Interviewer: The target is a cyanobacterial CBS domain-containing protein, possibly just one domain of it: MMKAEEIMTTDVVTISGLATIAEAVELMKDKGLRALIVERRNDNDPYGIVTETDIIYKVAAYGKDPKEMRVYEIMTKPCIVVNPELGVEYVARLFANTRTRRAPVVKGKLLGIISISDILKKSDFVEKPKSNFELYCEENPSALEARIYDD

The starting design is a 63-residue minibinder: MSEEERKYAEFYLKLARKILKNMGKPGYKNNQGRPYPKGPFTKEYREFLKEVIKSTVKELEDD

The predicted pose of the binder on its target:
Amino acid sequence: MMKAEEIMTTDVVTISGLATIAEAVELMKDKGLRALIVERRNDNDPYGIVTETDIIYKVAAYGKDPKEMRVYEIMTKPCIVVNPELGVEYVARLFANTRTRRAPVVKGKLLGIISISDILKKSDFVEKPKSNFELYCEENPSALEARIYDD
Amino acid sequence: MSEEERKYAEFYLKLARKILKNMGKPGYKNNQGRPYPKGPFTKEYREFLKEVIKSTVKELEDD
């Protein structure tokens, strides 16, 4: 069974929650990204996520000055996170249940980001025969689903 | 901590408390309009939020 760490993107771009929205926009443009993972304030703090949709809907739509607003004001925190050892089928279930398109992969630290595109393009769900996984899903929700950080 | 760091911590503390209070209510959604985890995840998520709140309060008290 494929795991999240096997299909995730490892080149993850982060931003401080204290950064301005203008700085977030420049980083998104510079890196060609639609979303940024928001850094923890310390090791006991969760990650967040901020997207181009957040910025357009919450800042641009209301004529707010992006130089005077900060990422923490519009981000989603805590964001949904995925354990690197979580089976891809469970990641897909989690994303469907929470309508999530992407999430950081975290175990003690940020390891990568996994998206619906990664699942579509890189997983073996098309090739996989009907399996004990389907029986397992019916009877045992993953203990790892919805965990934000490892033990 | 700087004034900006303190504002961030205070903002997030208020948000985390609001989430903890409301996440079990029908129709309550995150900043992106998406549902919080349901079912067996709810307990673990609440416990995580409680730890985050405790840690953030301590951070503000130590300032």

Where do they meet?

Designer: The binder's first helix lies against target Leu18, Tyr72 and Lys77, its connecting loop reaches target Asp54 and Arg99, and its second helix covers target Pro46 and Pro78. All structures and binding changes here are computed, with none confirmed by measurement. Each mutant is compared with the template, the best design so far.

Interviewer: Binder Glu4 forms a salt bridge with target Arg70. Does p.Glu4Ala make the binder less effective?

Designer: No, it is predicted to be about equally effective. Alanine only grazes target Leu18 and Arg70, so the bridge seems dispensable. The template stays.

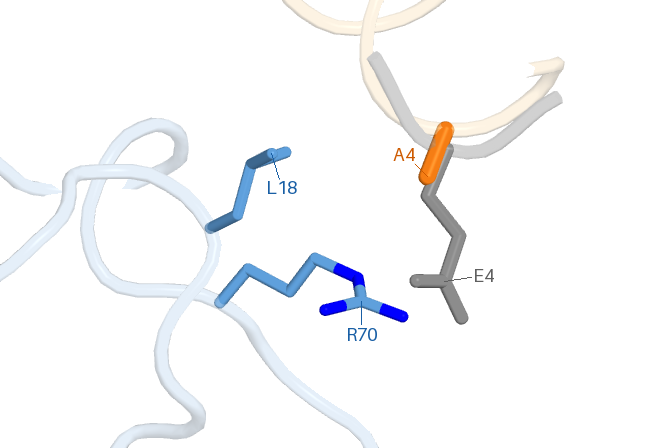
p.Glu4Ala beside target Leu18 and Arg70, with the old side chain gray, the new one orange and target residues blue. These views use one predicted model apiece and draw its polar contacts as dashes; the text follows the consensus of the predictions, so the two can differ.

Interviewer: Binder Phe11 rests on target Tyr72 and Glu73, and binder Pro35 on target Thr98 and Arg99. Tell me whether p.Phe11Arg with p.Pro35Gln affects binding.

Designer: It seems to: predicted binding weakens. Arg11 adds a hydrogen bond to the target Glu73 backbone, but Gln35 leaves Thr98, and the binder's loop loses hydrogen bonds to target Asp54 and Arg99. Either substitution could be responsible.

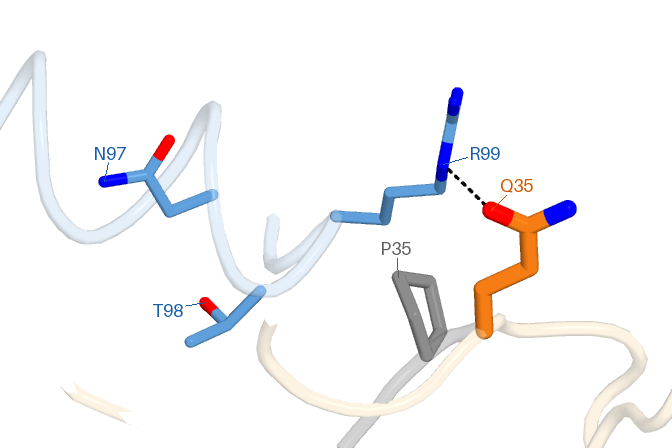
p.Pro35Gln with target Asn97, Thr98 and Arg99.

Interviewer: Binder Tyr8 nestles among target Gly17, Leu18, Arg41, Tyr72 and Met75 and hydrogen-bonds to Lys77. Binder Tyr45 contacts target Pro78 and Ile148. Does a p.Tyr8Trp, p.Tyr45Phe mutant bind more tightly?

Designer: No, far less tightly in the prediction. Both new rings keep their neighbours, but Trp8 lacks the Lys77 bond. That may matter, though the substitutions can't be separated.

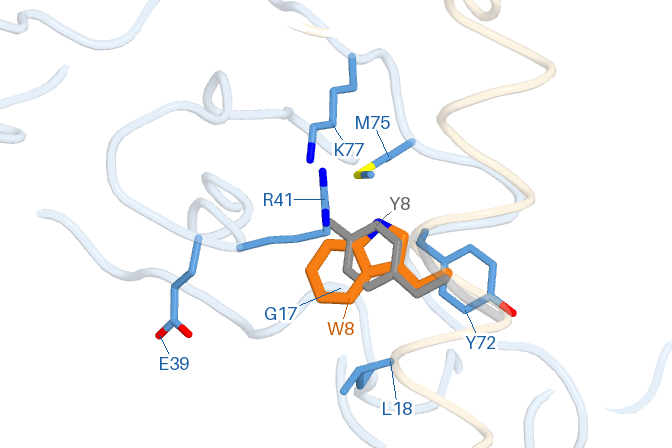
p.Tyr8Trp with target Leu18, Arg41, Tyr72 and Lys77.

Interviewer: Binder Pro35 touches target Thr98 and Arg99, while binder Glu44 pairs with target Arg147. Is p.Pro35His with p.Glu44Gly likely to gain or lose affinity?

Designer: Likely neither; predicted affinity holds, and the template stays. His35 keeps only Arg99 and the salt bridge goes, while binder Tyr45 gains a hydrogen bond to the target Pro78 backbone. Neither lost contact looks essential.

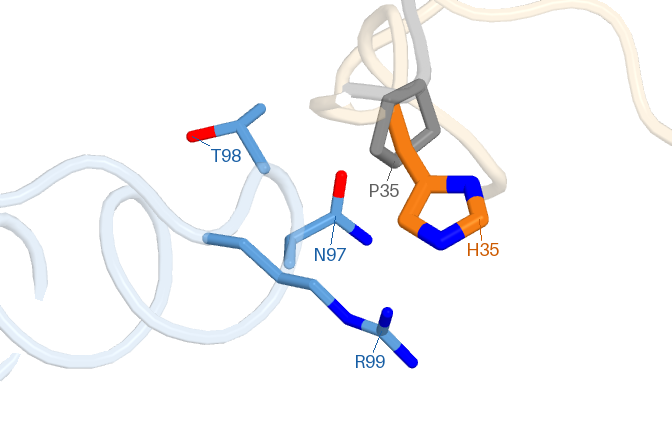
p.Pro35His with target Asn97, Thr98 and Arg99.

Interviewer: Binder Met23, in the loop, has no lasting target contact. Does p.Met23Ile make the binder less effective?

Designer: No, more effective by prediction, and this becomes the template. Ile23 makes no steady contact either, but binder Asn31 now hydrogen-bonds to the target Ile74 backbone and lies against Thr76. Perhaps the stiffer, branched side chain settles the loop.

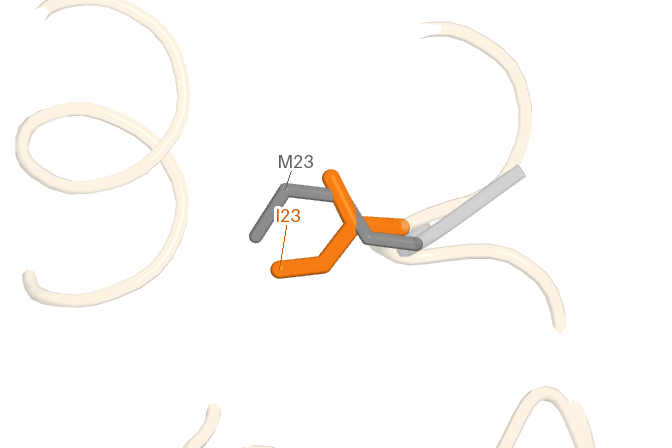
p.Met23Ile, with no target residue close enough to draw.

Interviewer: Binder Tyr8 hydrogen-bonds to target Lys77. Tell me whether p.Tyr8Phe affects binding.

Designer: It appears to: modelled binding weakens. The ring packs as before, but without the hydroxyl the bond disappears. Tryptophan lost it too, which suggests that aromatic packing alone is insufficient here.

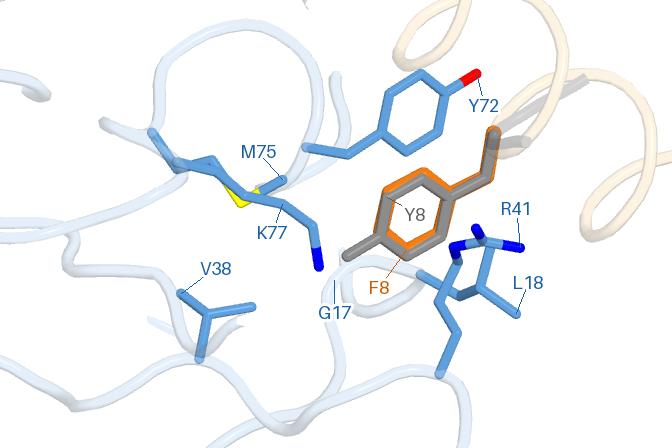
p.Tyr8Phe with target Leu18, Arg41, Tyr72 and Lys77.

Interviewer: Binder Ser2 has no steady target partner. Does the p.Ser2Thr mutant bind more tightly?

Designer: No, about as tightly in the model, so it isn't kept. Threonine finds no partner either, as fits a conservative change at the chain's tip.

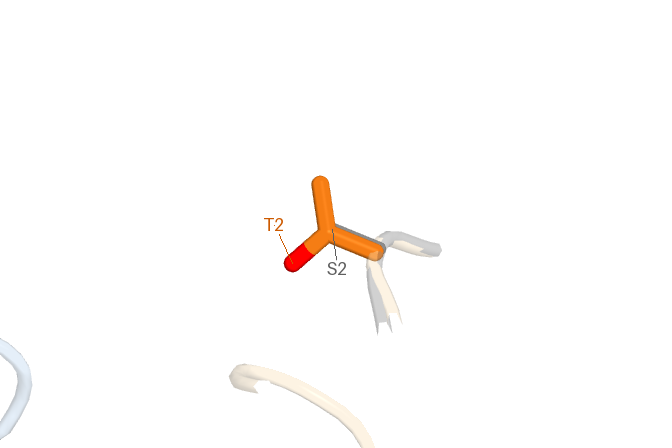
p.Ser2Thr, with no target residue within drawing range.

Interviewer: Binder Tyr8 bonds to target Lys77, and binder Ile19 brushes target Lys77 and Pro78. Assess p.Tyr8Phe together with p.Ile19Ala.

Designer: It is predicted to lose a great deal of affinity, and no reliable bound arrangement emerges. Since Phe8 alone costs less, Ile19 probably contributes, perhaps by supporting the binder's fold.

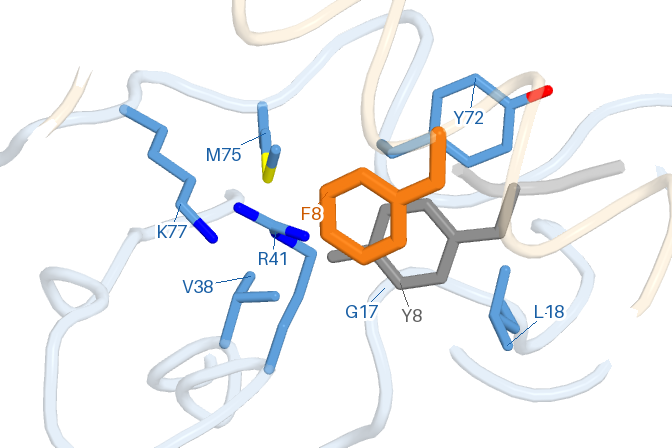
p.Tyr8Phe amid target Gly17, Leu18, Met75 and Lys77.

Interviewer: Binder Glu5 skims target Leu18. Binder Gln32 hydrogen-bonds to target Asp54 and touches Thr76. Does p.Glu5Lys with p.Gln32Met make the binder less effective?

Designer: Yes, less effective, as computed. Lys5 settles on Leu18, and Met32 lies against target Thr53 and Asp54. Methionine cannot replace the amide's bond to that carboxylate, a plausible cost, although Lys5 may share the blame.

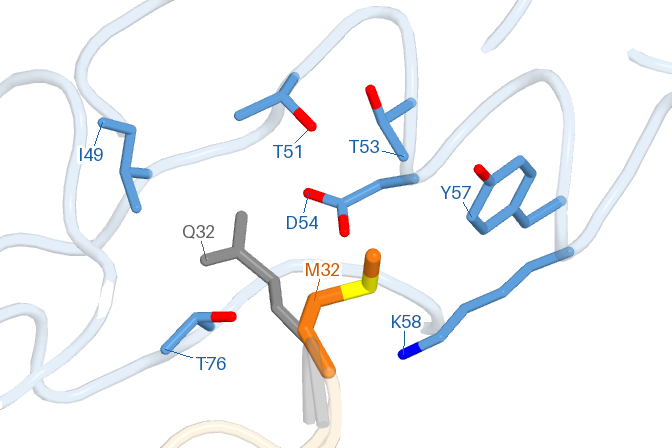
p.Gln32Met with target Thr53, Asp54 and Thr76.

Interviewer: In the second helix, binder Tyr45 sits on target Pro78, and binder Phe48 on target Pro46 and Pro78. Tell me whether p.Tyr45Leu with p.Phe48Val affects binding.

Designer: It seems to: predicted binding improves, making this the template. Leu45 covers Pro78 and Val48 covers Pro46. Binder Tyr12 shifts from Pro46 to target Arg41 and Asp45, hydrogen-bonding to the latter, while binder Thr56 loses its bond to Arg41. Smaller nonpolar side chains may let the helices seat better, but the credit belongs to the pair.

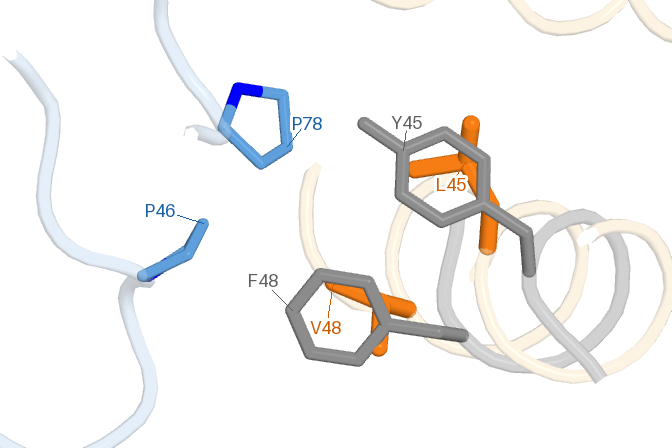
p.Tyr45Leu and p.Phe48Val with target Pro46 and Pro78.

Interviewer: Binder Asp62, near the chain's end, makes no steady target contact. Does the p.Asp62Glu mutant bind more tightly?

Designer: No, predicted binding is about the same, and the template stands. Glutamate keeps the charge and likewise stays clear of the target.

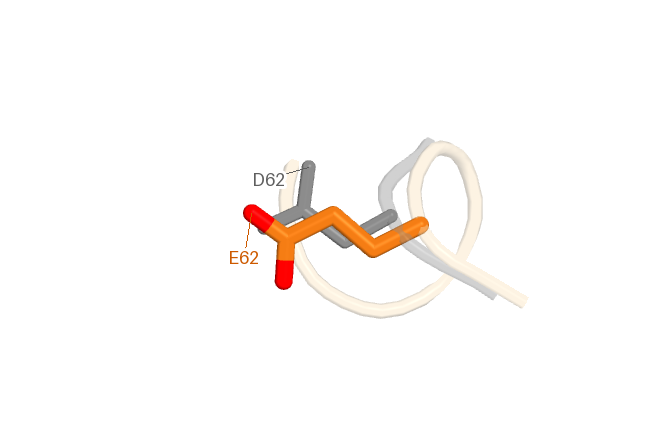
p.Asp62Glu, with no target residue near enough to show.

Interviewer: Binder Lys7 grazes target Tyr72. Is p.Lys7Leu likely to gain or lose affinity?

Designer: Likely neither; computed affinity holds, so it isn't adopted. Leucine also just skims Tyr72, probably too lightly for its hydrophobicity to help.

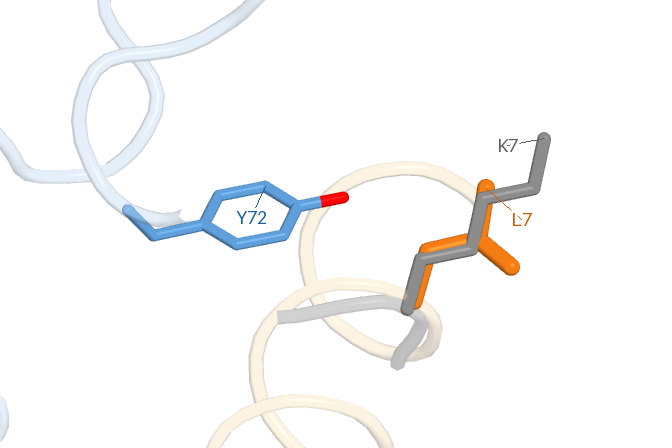
p.Lys7Leu beside target Tyr72.

Interviewer: Binder Lys38, in the loop, has no regular target contact. Does p.Lys38Glu make the binder less effective?

Designer: Yes, it is expected to. Glu38 has no partner either, yet binder Tyr12 lets go of target Arg41 and Asp45, while binder Thr56 regains its Arg41 bond. The contacts don't explain how the charge reversal causes that.

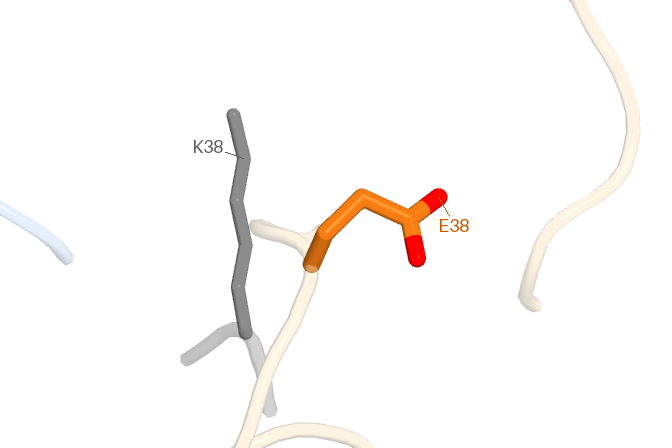
p.Lys38Glu, with no target residue close enough to appear.

Interviewer: Binder Ala9 lightly touches target Arg41. Binder Arg34 lies along target Arg99 and hydrogen-bonds to its backbone. Tell me whether p.Ala9Asp with p.Arg34Gln affects binding.

Designer: It seems to: binding weakens in the model. Gln34 preserves the Arg99 contacts, and Asp9 forms a salt bridge with Arg41. However, binder Glu59 loses its own bridge to that arginine, and binder Tyr12 leaves target Asp45. The new acid may simply displace existing interactions, though Gln34 isn't cleared.

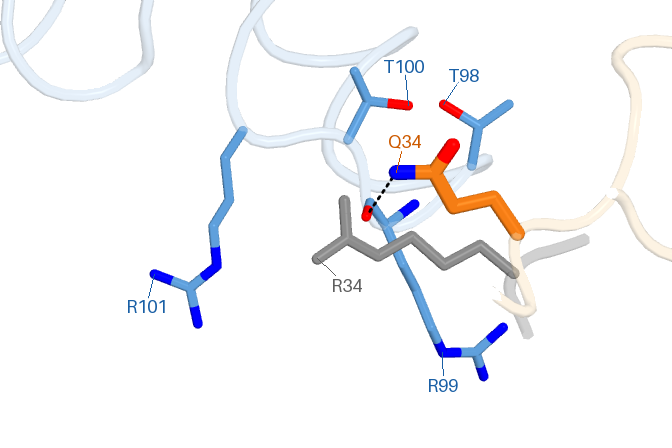
p.Arg34Gln with target Thr98, Arg99, Thr100 and Arg101.

Interviewer: Binder Tyr12 contacts target Arg41, Asp45 and Lys77, with a hydrogen bond to Asp45. Does the p.Tyr12Leu mutant bind more tightly?

Designer: No, less tightly by prediction. Leucine keeps Arg41 and Lys77 but loses Asp45, presumably lacking both the reach and the hydroxyl.

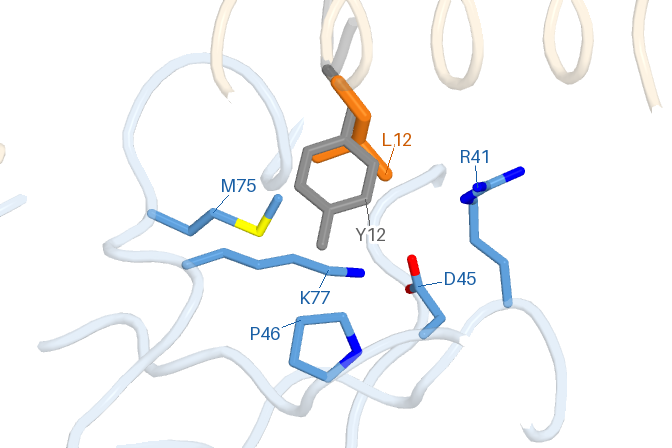
p.Tyr12Leu with target Arg41, Asp45 and Lys77.

Interviewer: Binder Glu5 brushes target Leu18 and Arg41. Assess whether p.Glu5Leu gains or loses affinity.

Designer: It is predicted to lose affinity. Leu5 packs against Leu18, but binder Tyr12 trades target Arg41 and Asp45 for a bond to the Lys77 backbone. Lysine here also packed on Leu18 in a weaker mutant, so an acid near Arg41 may be worth more than that contact.

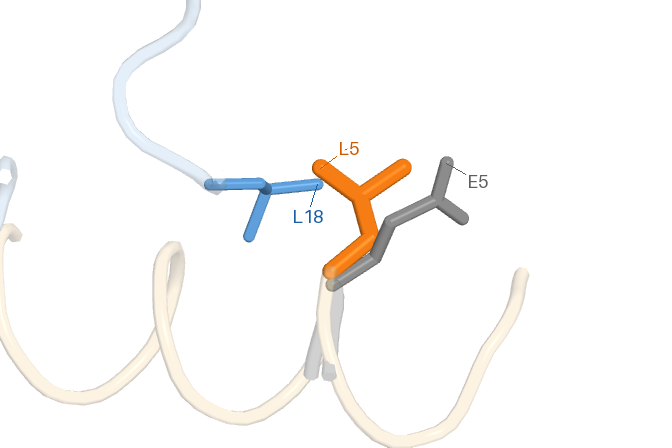
p.Glu5Leu beside target Leu18.

Interviewer: Binder Lys7 skims target Tyr72, and binder Gln32 hydrogen-bonds to target Asp54. Does p.Lys7Ile with p.Gln32Tyr make the binder less effective?

Designer: Yes, far less effective in the prediction. Ile7 still skims Tyr72, but Tyr32 abandons Asp54 for target Arg99, and binder Asn31 loses its bonds to target Lys58 and Ile74. Leucine was tolerated at position 7, so the bulky ring disturbing the loop is the likelier, though unproven, cause.

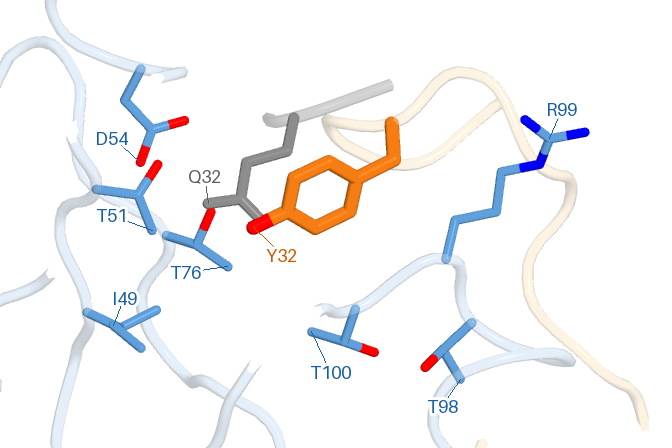
p.Gln32Tyr with target Asp54, Thr76 and Arg99.

Interviewer: Which design is best overall?

Designer: The one carrying p.Met23Ile, p.Tyr45Leu and p.Phe48Val, with a confidently modelled interface and far better predicted binding than the start: MSEEERKYAEFYLKLARKILKNIGKPGYKNNQGRPYPKGPFTKELREVLKEVIKSTVKELEDD

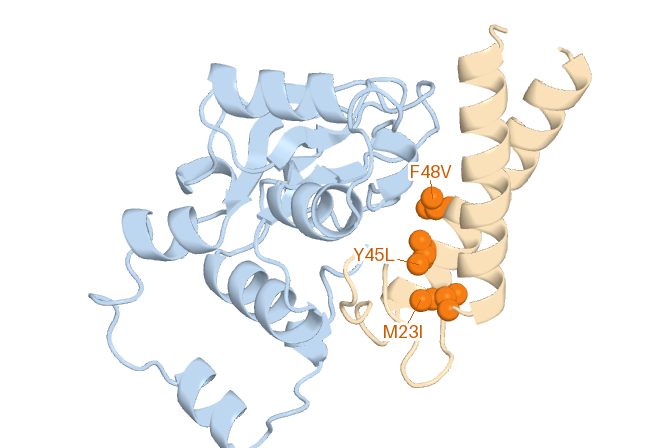
The final complex, with the target pale blue, the binder pale orange and side chains that differ from the start as orange spheres.

Interviewer: What does this target want from a binder?

Designer: The predictions favor tyrosines at binder positions 8 and 12, combining ring packing with hydrogen bonds to target Lys77 and Asp45. They favor a polar loop, with binder Asn31 bonding to target Lys58 and the Ile74 and Met75 backbone, and binder Gln32 to target Asp54. Behind it, isoleucine suits binder positions 19 and 23, probably as structural support. Over target Pro78 and Pro46, modest aliphatic side chains, binder Leu45 and Val48 together, do better than aromatic rings.

They disfavor removing either tyrosine's hydrogen bond, replacing binder Glu5 with leucine or reversing the charge of binder Lys38. With less certainty, they argue against hydrophobic residues at binder position 32 and an acid at position 9 competing with binder Glu59 for target Arg41. Peripheral binder positions 2, 4, 7 and 62 tolerate some change, but an added contact is not expected to help if it costs the central hydrogen bonds.